The target was a nuclear transport factor 2 family protein from Azospirillum.

Target sequence: MWEQEQLALQCCERMSRRFYWLLDRHETDQILGMVHEACTWMRAGAPHTGHEAMRRIMDGRPRDVLGRHLVCNAVAGMTGPDEIEVTFDLLYQAAPKPAEPGGPALPQPARLLSGLDRYRREGGAWTLVFKEVPPLF

Starting binder sequence: GKLSDREKQSLFSIFVKNKDKDGLIKLFSSLGLKKENFSVIEEALEELEKNPSLDVVDVLSIVAKKLAKKDKDALVNVTQVFFP

Predicted complex (target, then binder):
């Protein structure tokens, strides 16, 4: 029981990190594979619900920008028997995509955000049901 | 005062819904949009007039595509604020 709970917490933490690993690589289909069909992604105080809405957000990301999301200080906790919340800091740094790999970039100051992911277990699988990651400042 | 990223996100939504060209130009200027590229905003609003079913996310995507061609420094700032 304790060991199963710890594995679930670690799984959800990994899913929160994997979301951004995939987002930086434009792997929208793989992201949606871990996202519940009724998931709500809060953006600027407005809800975007479902795979179609989330796909539009992710597919709209510019390809001419090179960036990385660093998920930091993630803490997962059980908030119910089939519910886990992961809170984290998100550091996002981006620059114009250089002409060649490894070439010079003009980095902008990173942005710091404060994230909350909620996961729910259904049929033995954990899926993302809620995401909100507002800027910290 | 300076606008937070959260305030910039909220203002974008309001200005798009109200088709407020001057508000959008001011907002994107604060993100580094150069004066010679203000037409990006005008062109995005023209697209919205042609297709009123476009929502705030669609307009944002249109602006980003145009910035990729005309103003890459503004594009980076826009990406960090609106596509984190």
């Amino acid at each position: 029981m304790w060991e199963q709970e710890q594995l679930a917490l670690q799984c959800c933490e990994r899913m929160s990190r994997r979301f951004y690993w995939l987002l930086d690589r434009h792997e929208t289909d793989q992201i949606l594979g871990m996202v519940h069909e009724a998931c709500t992604w809060m953006r600027a105080g407005a809800p975007h619900t479902g795979h179609e809405a989330m796909r539009r957000i992710m597919d709209g990301r510019p390809r001419d920008v090179l960036g990385r999301h660093l998920v930091c200080n993630a803490v997962a906790g059980m908030t119910g028997p089939d519910e886990i919340e992961v809170t984290f800091d998100l550091l996002y740094q981006a620059a114009p995509k250089p002409a060649e790999p490894g070439g010079p970039a003009l980095p902008q100051p990173a942005r710091l955000l404060s994230g909350l992911d909620r996961y729910r277990r259904e049929g033995g699988a954990w899926t993302l049901v809620f995401k909100e990651v507002p800027p910290l400042f | 005062g300076k606008l937070s990223d959260r305030e910039k996100q909220s203002l974008f939504s309001i200005f798009v819904k109200n088709k407020d060209k001057d508000g959008l130009i001011k907002l994107f200027s604060s993100l580094g949009l150069k004066k010679e590229n203000f037409s990006v905003i005008e062109e995005a609003l023209e697209e919205l007039e042609k297709n009123p079913s476009l929502d705030v996310v669609d307009v944002l995507s249109i602006v980003a595509k145009k910035l990729a061609k005309k103003d890459k420094d503004a594009l980076v700032n826009v990406t960090q604020v609106f596509f984190p």

All structures and binding outcomes described here were computed, and none was measured.

The first round tested S10W in helix 1 of the binder, where the serine had no stable contact with the target. The prediction was that S10W probably made little difference to binding. The tryptophan only grazed target A44, apparently burying too little surface to matter. The starting design remained the parent sequence, the best so far and the basis for the next variant.

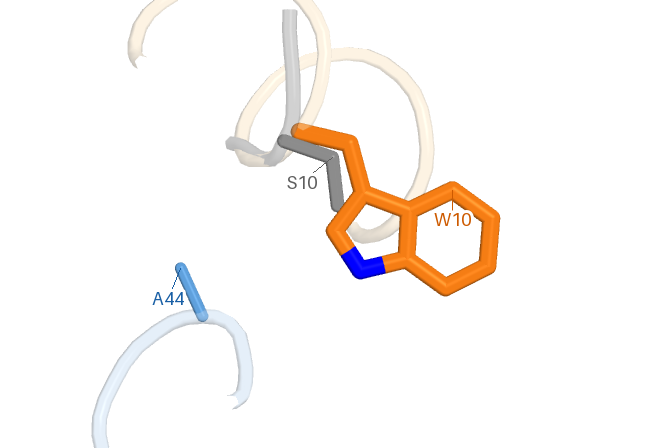
S10W beside target A44, with the old side chain in gray, the new one in orange and target residues in blue. In every panel, a dashed line is a polar contact in that particular model; a bond that most other predictions lack is treated as absent in the text.

Round 2 tested Q80M in helix 5. The glutamine lay against target Y92, A94 and R111 and hydrogen-bonded to the backbone of Y92 and P109. Should Q80M be adopted, the model indicated, the target would be held about equally tightly. Methionine lost the hydrogen bonds but also reached target Q93, Q108 and A110, so wider packing may have offset the loss. Q80 was retained.

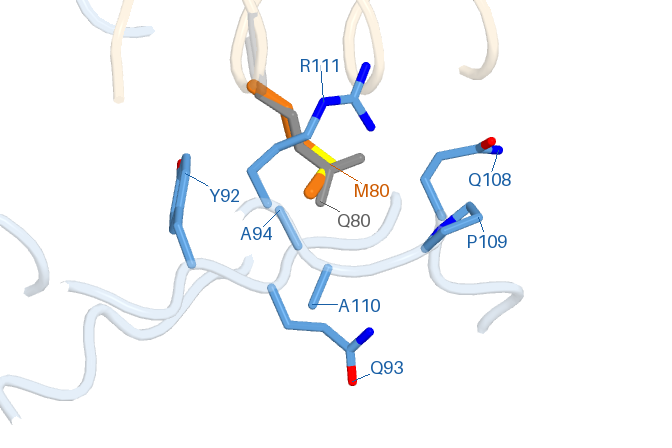
Q80M among target Y92, A94, Q108, P109 and R111.

Round 3 tested V57H/V76F. Binder V57, in helix 4, touched target I57, while V76, in helix 5, rested on target A94, A95, P96 and Q108. According to the prediction, the variant bound far worse than the parent sequence, and it was discarded. Both new residues kept those contacts and F76 added target P107, but binder Q80 lost its hold on target Y92. The larger ring may have displaced helix 5, although this round did not separate the two replacements.

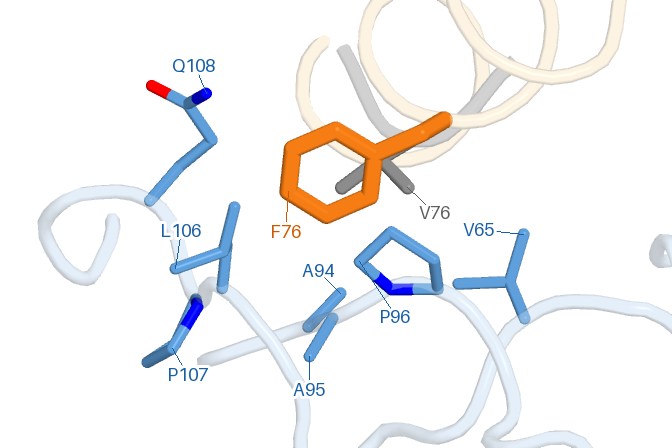
V76F with target A94, A95, P96, P107 and Q108.

Round 4 combined D5E/Q9M/D55L/Q80E. In helix 1, D5 formed a salt bridge with target R111, and Q9 touched target A44 and P135. Loop residue D55 paired with target R56, and Q80 bonded to the target backbone. The set was best thought of as a large downgrade to predicted binding and was dropped. E5 kept its salt bridge, but L55 could form none, M9 lost target P135, and E80 traded its original hydrogen bonds for others. Any of these changes could have contributed.

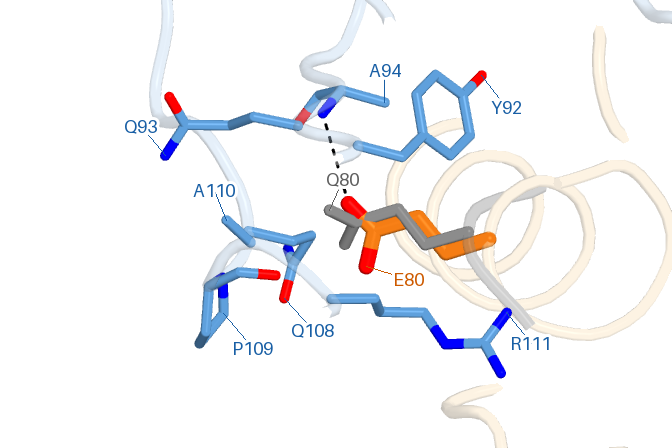
Q80E with target Y92, A94, P109 and R111.

Round 5 tested F82Y in helix 5, where the binder backbone hydrogen-bonded to target R43. According to the structural model, F82Y left binding essentially unaffected. The bond persisted, as expected for a contact that did not involve the side chain, and F82 was kept.

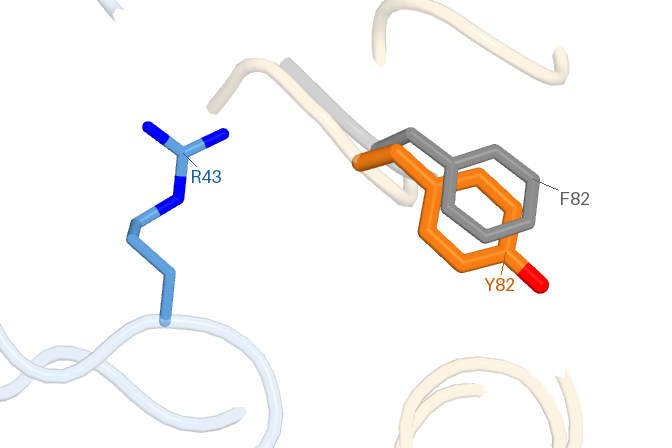
F82Y beside target R43.

Round 6 examined V76F alone, at the valine facing target A94 to P96 and Q108. When it was introduced, the model showed much looser binding, so V76 stayed. Phenylalanine touched the same patch, but binder T79 lost its packing against target Y92, and binder Q80 its hydrogen bond there. The site seemed too shallow to take a ring without disturbing the helix, which could also have accounted for round 3.

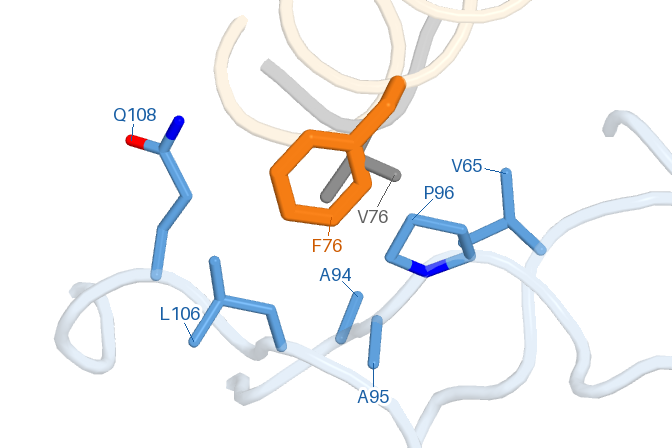
V76F with target V65, A94, A95, P96 and Q108.

Round 7 tested R6M/V76Y, changing the same valine and a helix 1 arginine that lay on target P135. By the prediction, the pair probably impaired binding, and it was not kept. M6 added target P134, while Y76 shifted toward target V65 and bonded to the backbone of target K97. Binder Q80 again parted from target Y92, consistent with crowding by an aromatic residue at position 76.

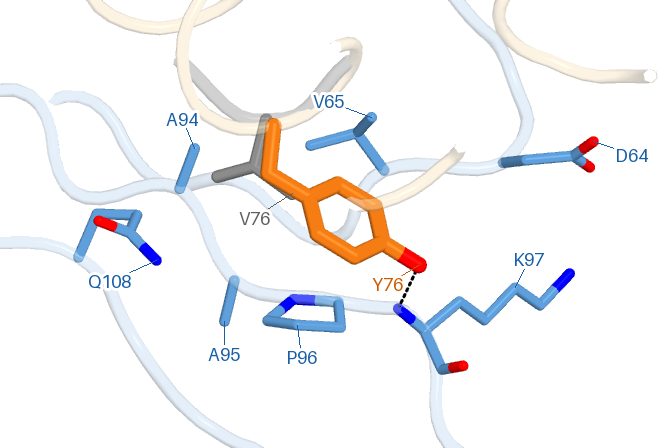
V76Y with target V65, A95, P96 and K97.

Round 8 tested Q9Y/D73N. Binder Q9 contacted target A44 and P135, and D73, in helix 5, only brushed target P96. Should the pair be adopted, the target was expected to be held more tightly, and this variant became the parent sequence. Y9 spread over target R43, A44, P134 and P135 and hydrogen-bonded to the M42 backbone, while N73 bonded to target Q108. Binder R6 and F12 also gained contacts. Either the broader aromatic surface or the new amide bond could have supplied the gain.

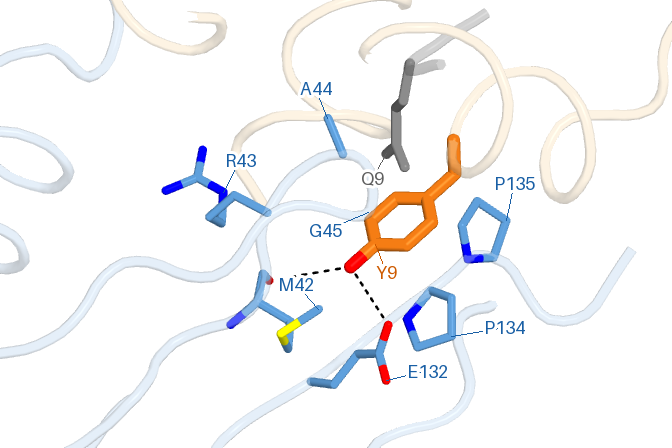
Q9Y with target M42, R43, A44, P134 and P135.

Round 9 tested D5E/F12Y in helix 1, where D5 paired with target R111 and F12 leaned on target A44. The variant was predicted to bind far worse than the parent sequence and was set aside. E5 preserved the salt bridge, but Y12 had no lasting contact, binder S13 lost a hydrogen bond to target A44, and binder R6 left target P134 and F137. Together, two conservative replacements appeared to have unseated helix 1.

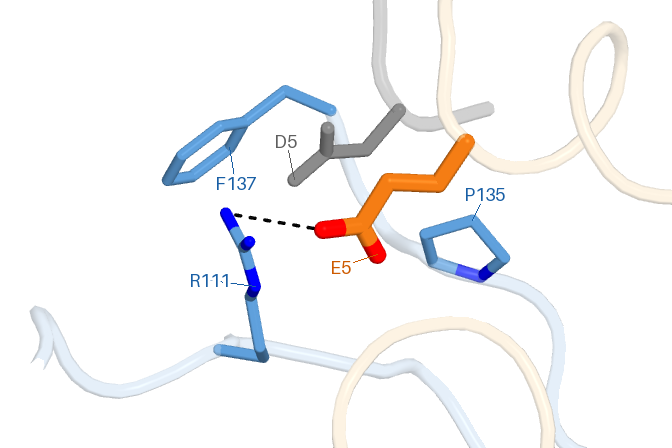
D5E with target R111, P135 and F137.

Round 10 applied Q80M to the new parent sequence, in which the glutamine hydrogen-bonded to target R111 as well as to the Y92 and P109 backbone. Here it amounted to a downgrade in computed binding and was rejected. Methionine packed against target Y92, A94, Q108 and R111, but binder T79 and V81 lost contacts. The glutamine's additional bond in this background may explain why a previously neutral replacement now carried a cost.

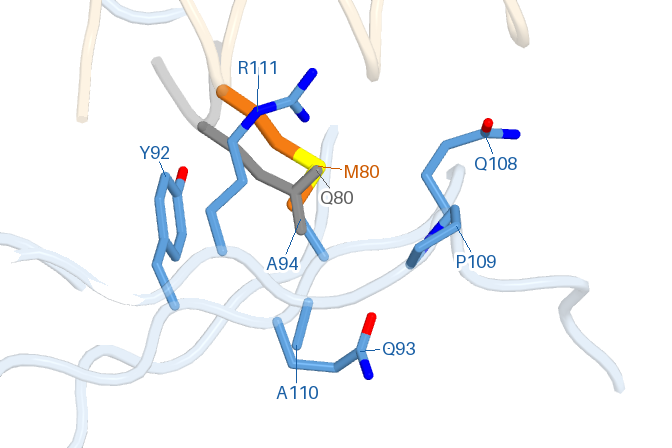
Q80M with target Y92, A94, Q108, P109 and R111.

Round 11 combined S4I/S61Q/N77Y/P84S. Loop residue S4 and helix 4 residue S61 lightly touched target F137 and G60, respectively. N77, in helix 5, hydrogen-bonded to target Q108 and R111, and the terminal P84 lay on target L113. In the structural model, the set sharply decreased binding, and it was dropped. Q61 and S84 made new hydrogen bonds, but Y77 lost target R111, S84 lost target L113, and helix 1 shed several contacts. These losses presumably dominated, though no single replacement could be blamed.

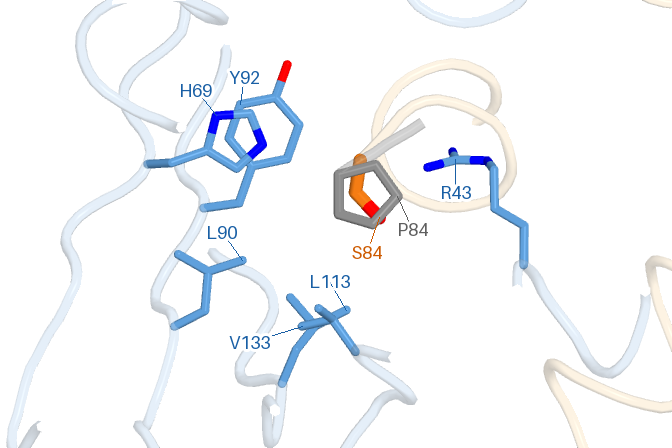
P84S with target R43, Y92 and L113.

Round 12 tested Q80F at the glutamine bonded to target Y92, P109 and R111. Introducing it gave looser predicted binding, and Q80 again stayed. The ring touched the same residues as methionine had in round 10 and likewise offered no side-chain hydrogen bonds. In this background, nonpolar packing seemed an inadequate substitute for the amide.

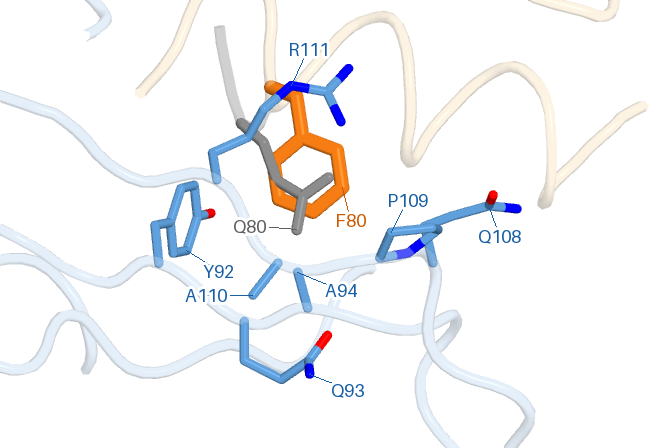
Q80F with target Y92, A94, Q108 and R111.

Round 13 tested K72P near the start of helix 5, where the lysine rested on target P96. The model indicated that K72P probably improved binding, and it entered the parent sequence. Proline kept that contact, and binder V76 additionally reached target V65. Proline is often well tolerated in the first turn of a helix, and its rigidity may have steadied this one against the target.

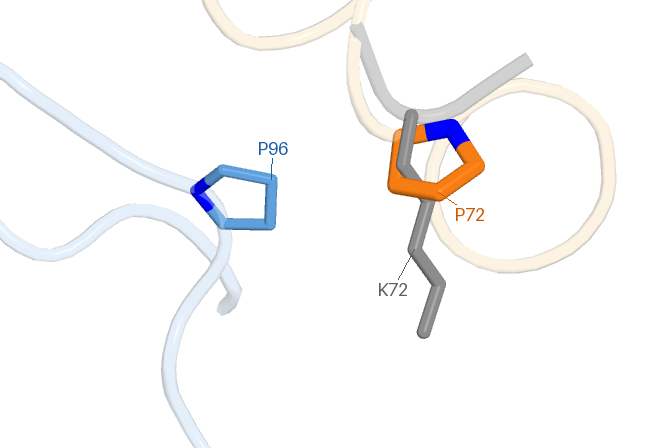
K72P against target P96.

Round 14 tested S29D/E42G, in helices 2 and 3, where neither residue made a persistent target contact. Were the pair adopted, the target would be held far more weakly, according to the model, so it was discarded. The variant could not be placed reliably on the target, and contacts did not explain the result. Glycine may have destabilized helix 3, but its effect was not isolated.

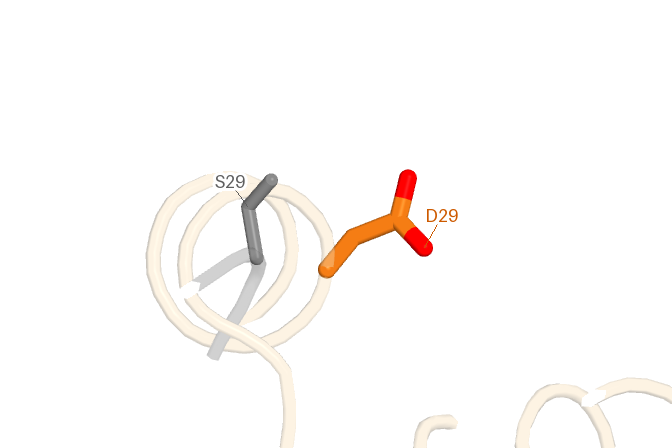
S29D laid onto the earlier design's pose, with no target residue near enough to draw.

Round 15 combined F12Y/L75H/F82R/F83M. Binder F12 and F82 touched target A44, L75 in helix 5 covered target P62 and V65, and loop residue F83 lay along target G60 to P62. The prediction had this variant binding far worse than the parent sequence, which was retained. No dependable binding geometry emerged. Changing four hydrophobic residues at once, with an arginine placed near target R43, may have disrupted the interface or the fold.

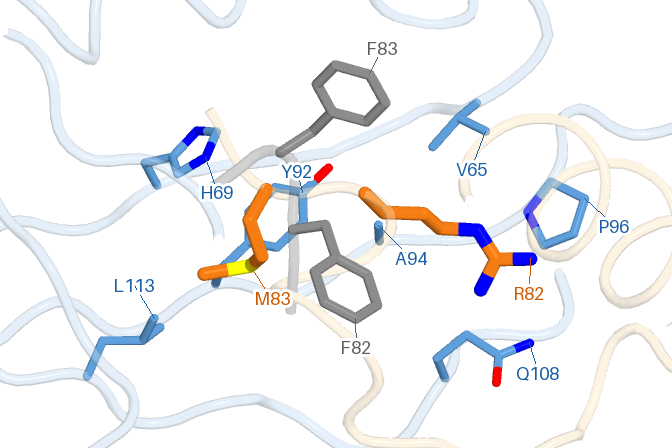
F83M and F82R with target V65, H69, Y92 and L113.

Round 16 combined L60M/L75A/N77K/P84V. L60, in helix 4, had no regular target contact, L75 touched target P62 and V65, and N77 bonded to target Q108 and R111. Binder P84 met target L113 and bonded through its backbone to target R43. The set proved an upgrade to modelled binding and was carried forward. V84 kept both contacts and added target Y92, and binder Y9 now bonded to target H48 instead of M42. M60 still made no steady contact, while A75 and K77 touched less than their predecessors. A better hydrophobic fit at position 84 was a plausible cause, but was not tested alone.

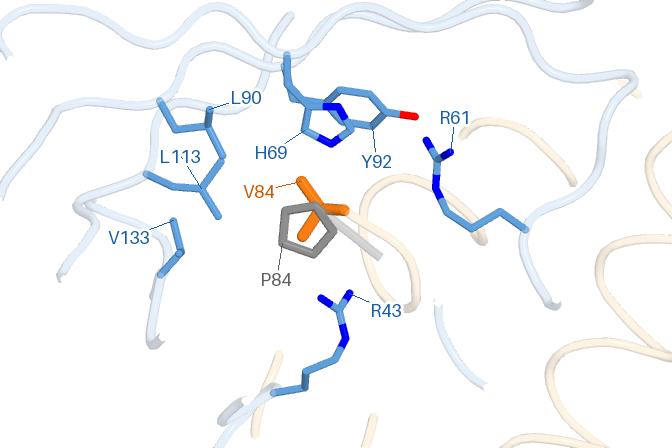
P84V with target R43, Y92 and L113.

Round 17 combined Y9R/D55Q/V57I/F82N. Binder Y9 engaged target A44 and H48, D55 paired with target R56, V57 touched target R56 and I57, and the F82 backbone bonded to target R43. According to the structural model, the set greatly decreased binding, and it was rejected. The variant's placement was too uncertain to assign contacts. The removal of two aromatic side chains and a salt bridge offered a possible explanation.

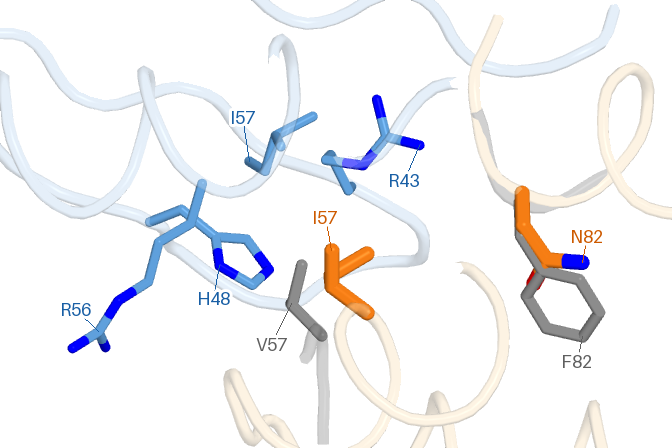
V57I and F82N with target R43, H48, R56 and I57.

Round 18 combined Y9D/D55R/V81W/V84D. Binder Y9 and D55 had the contacts just described, V81 in helix 5 skimmed target R111, and V84 sat against target Y92 and L113. Introducing the set produced much looser computed binding, and it was not kept. D9 lost the bond to target H48, R55 brought a positive charge next to target R56, and W81 gained nothing. D84 formed salt bridges with target R43 and R111, which apparently could not offset the repulsion, the lost tyrosine or the loss of packing on target L113.

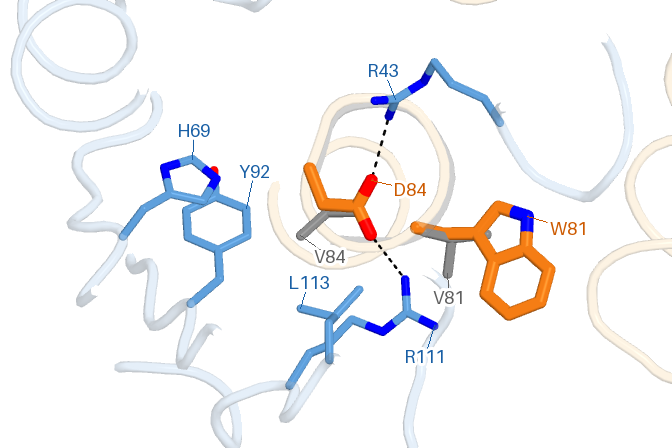
V84D and V81W with target R43, Y92, R111 and L113.

The best design was therefore that of round 16. It carried Q9Y/L60M/K72P/D73N/L75A/N77K/P84V and was predicted to bind far better than the start, with a confidently modelled interface.

Final binder sequence: GKLSDREKYSLFSIFVKNKDKDGLIKLFSSLGLKKENFSVIEEALEELEKNPSLDVVDVMSIVAKKLAKKDPNAAVKVTQVFFV

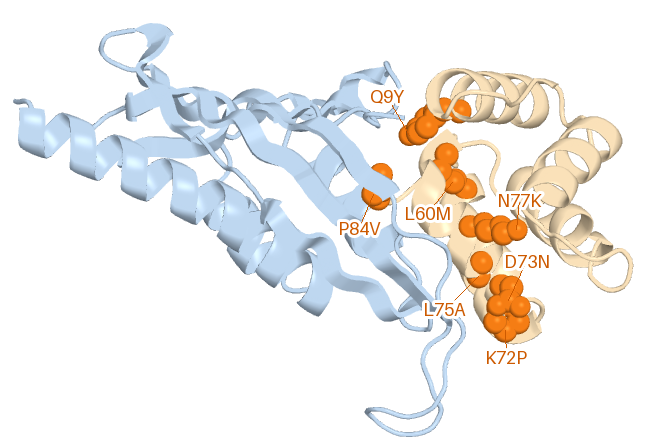
The final complex, with the target in pale blue, the binder in pale orange and side chains that differ from the start as orange spheres.

Overall, the predictions favored a binder that laid helix 5 and its tail closely against the target. This involved proline at 72 on target P96, a compact valine at 76 on target V65 and A94 to P96, and a hydrogen-bonding glutamine at 80 near target Y92, P109 and R111. Binder residues 82 to 84 supplied backbone bonds to target R43 and R61, with hydrophobic side chains at 83 and 84 adding packing. Elsewhere, the favored design placed tyrosine at 9 against target A44 and H48, and acidic residues opposite target arginines: D5 at R111, and D55 and D58 at R56. Helix 4 also ran along target G60 to D64, where binder K69 formed a salt bridge. Support for Y9 and V84 came only from combined replacements.

The predictions disfavored aromatic residues at 76 and, once the glutamine also bonded to target R111, nonpolar residues at 80. Less directly, the combined variants argued against removing the negative charge at 55, placing a charge at 9, tyrosine at 12 or a polar residue at 84, and assuming that helices away from the interface could be changed freely.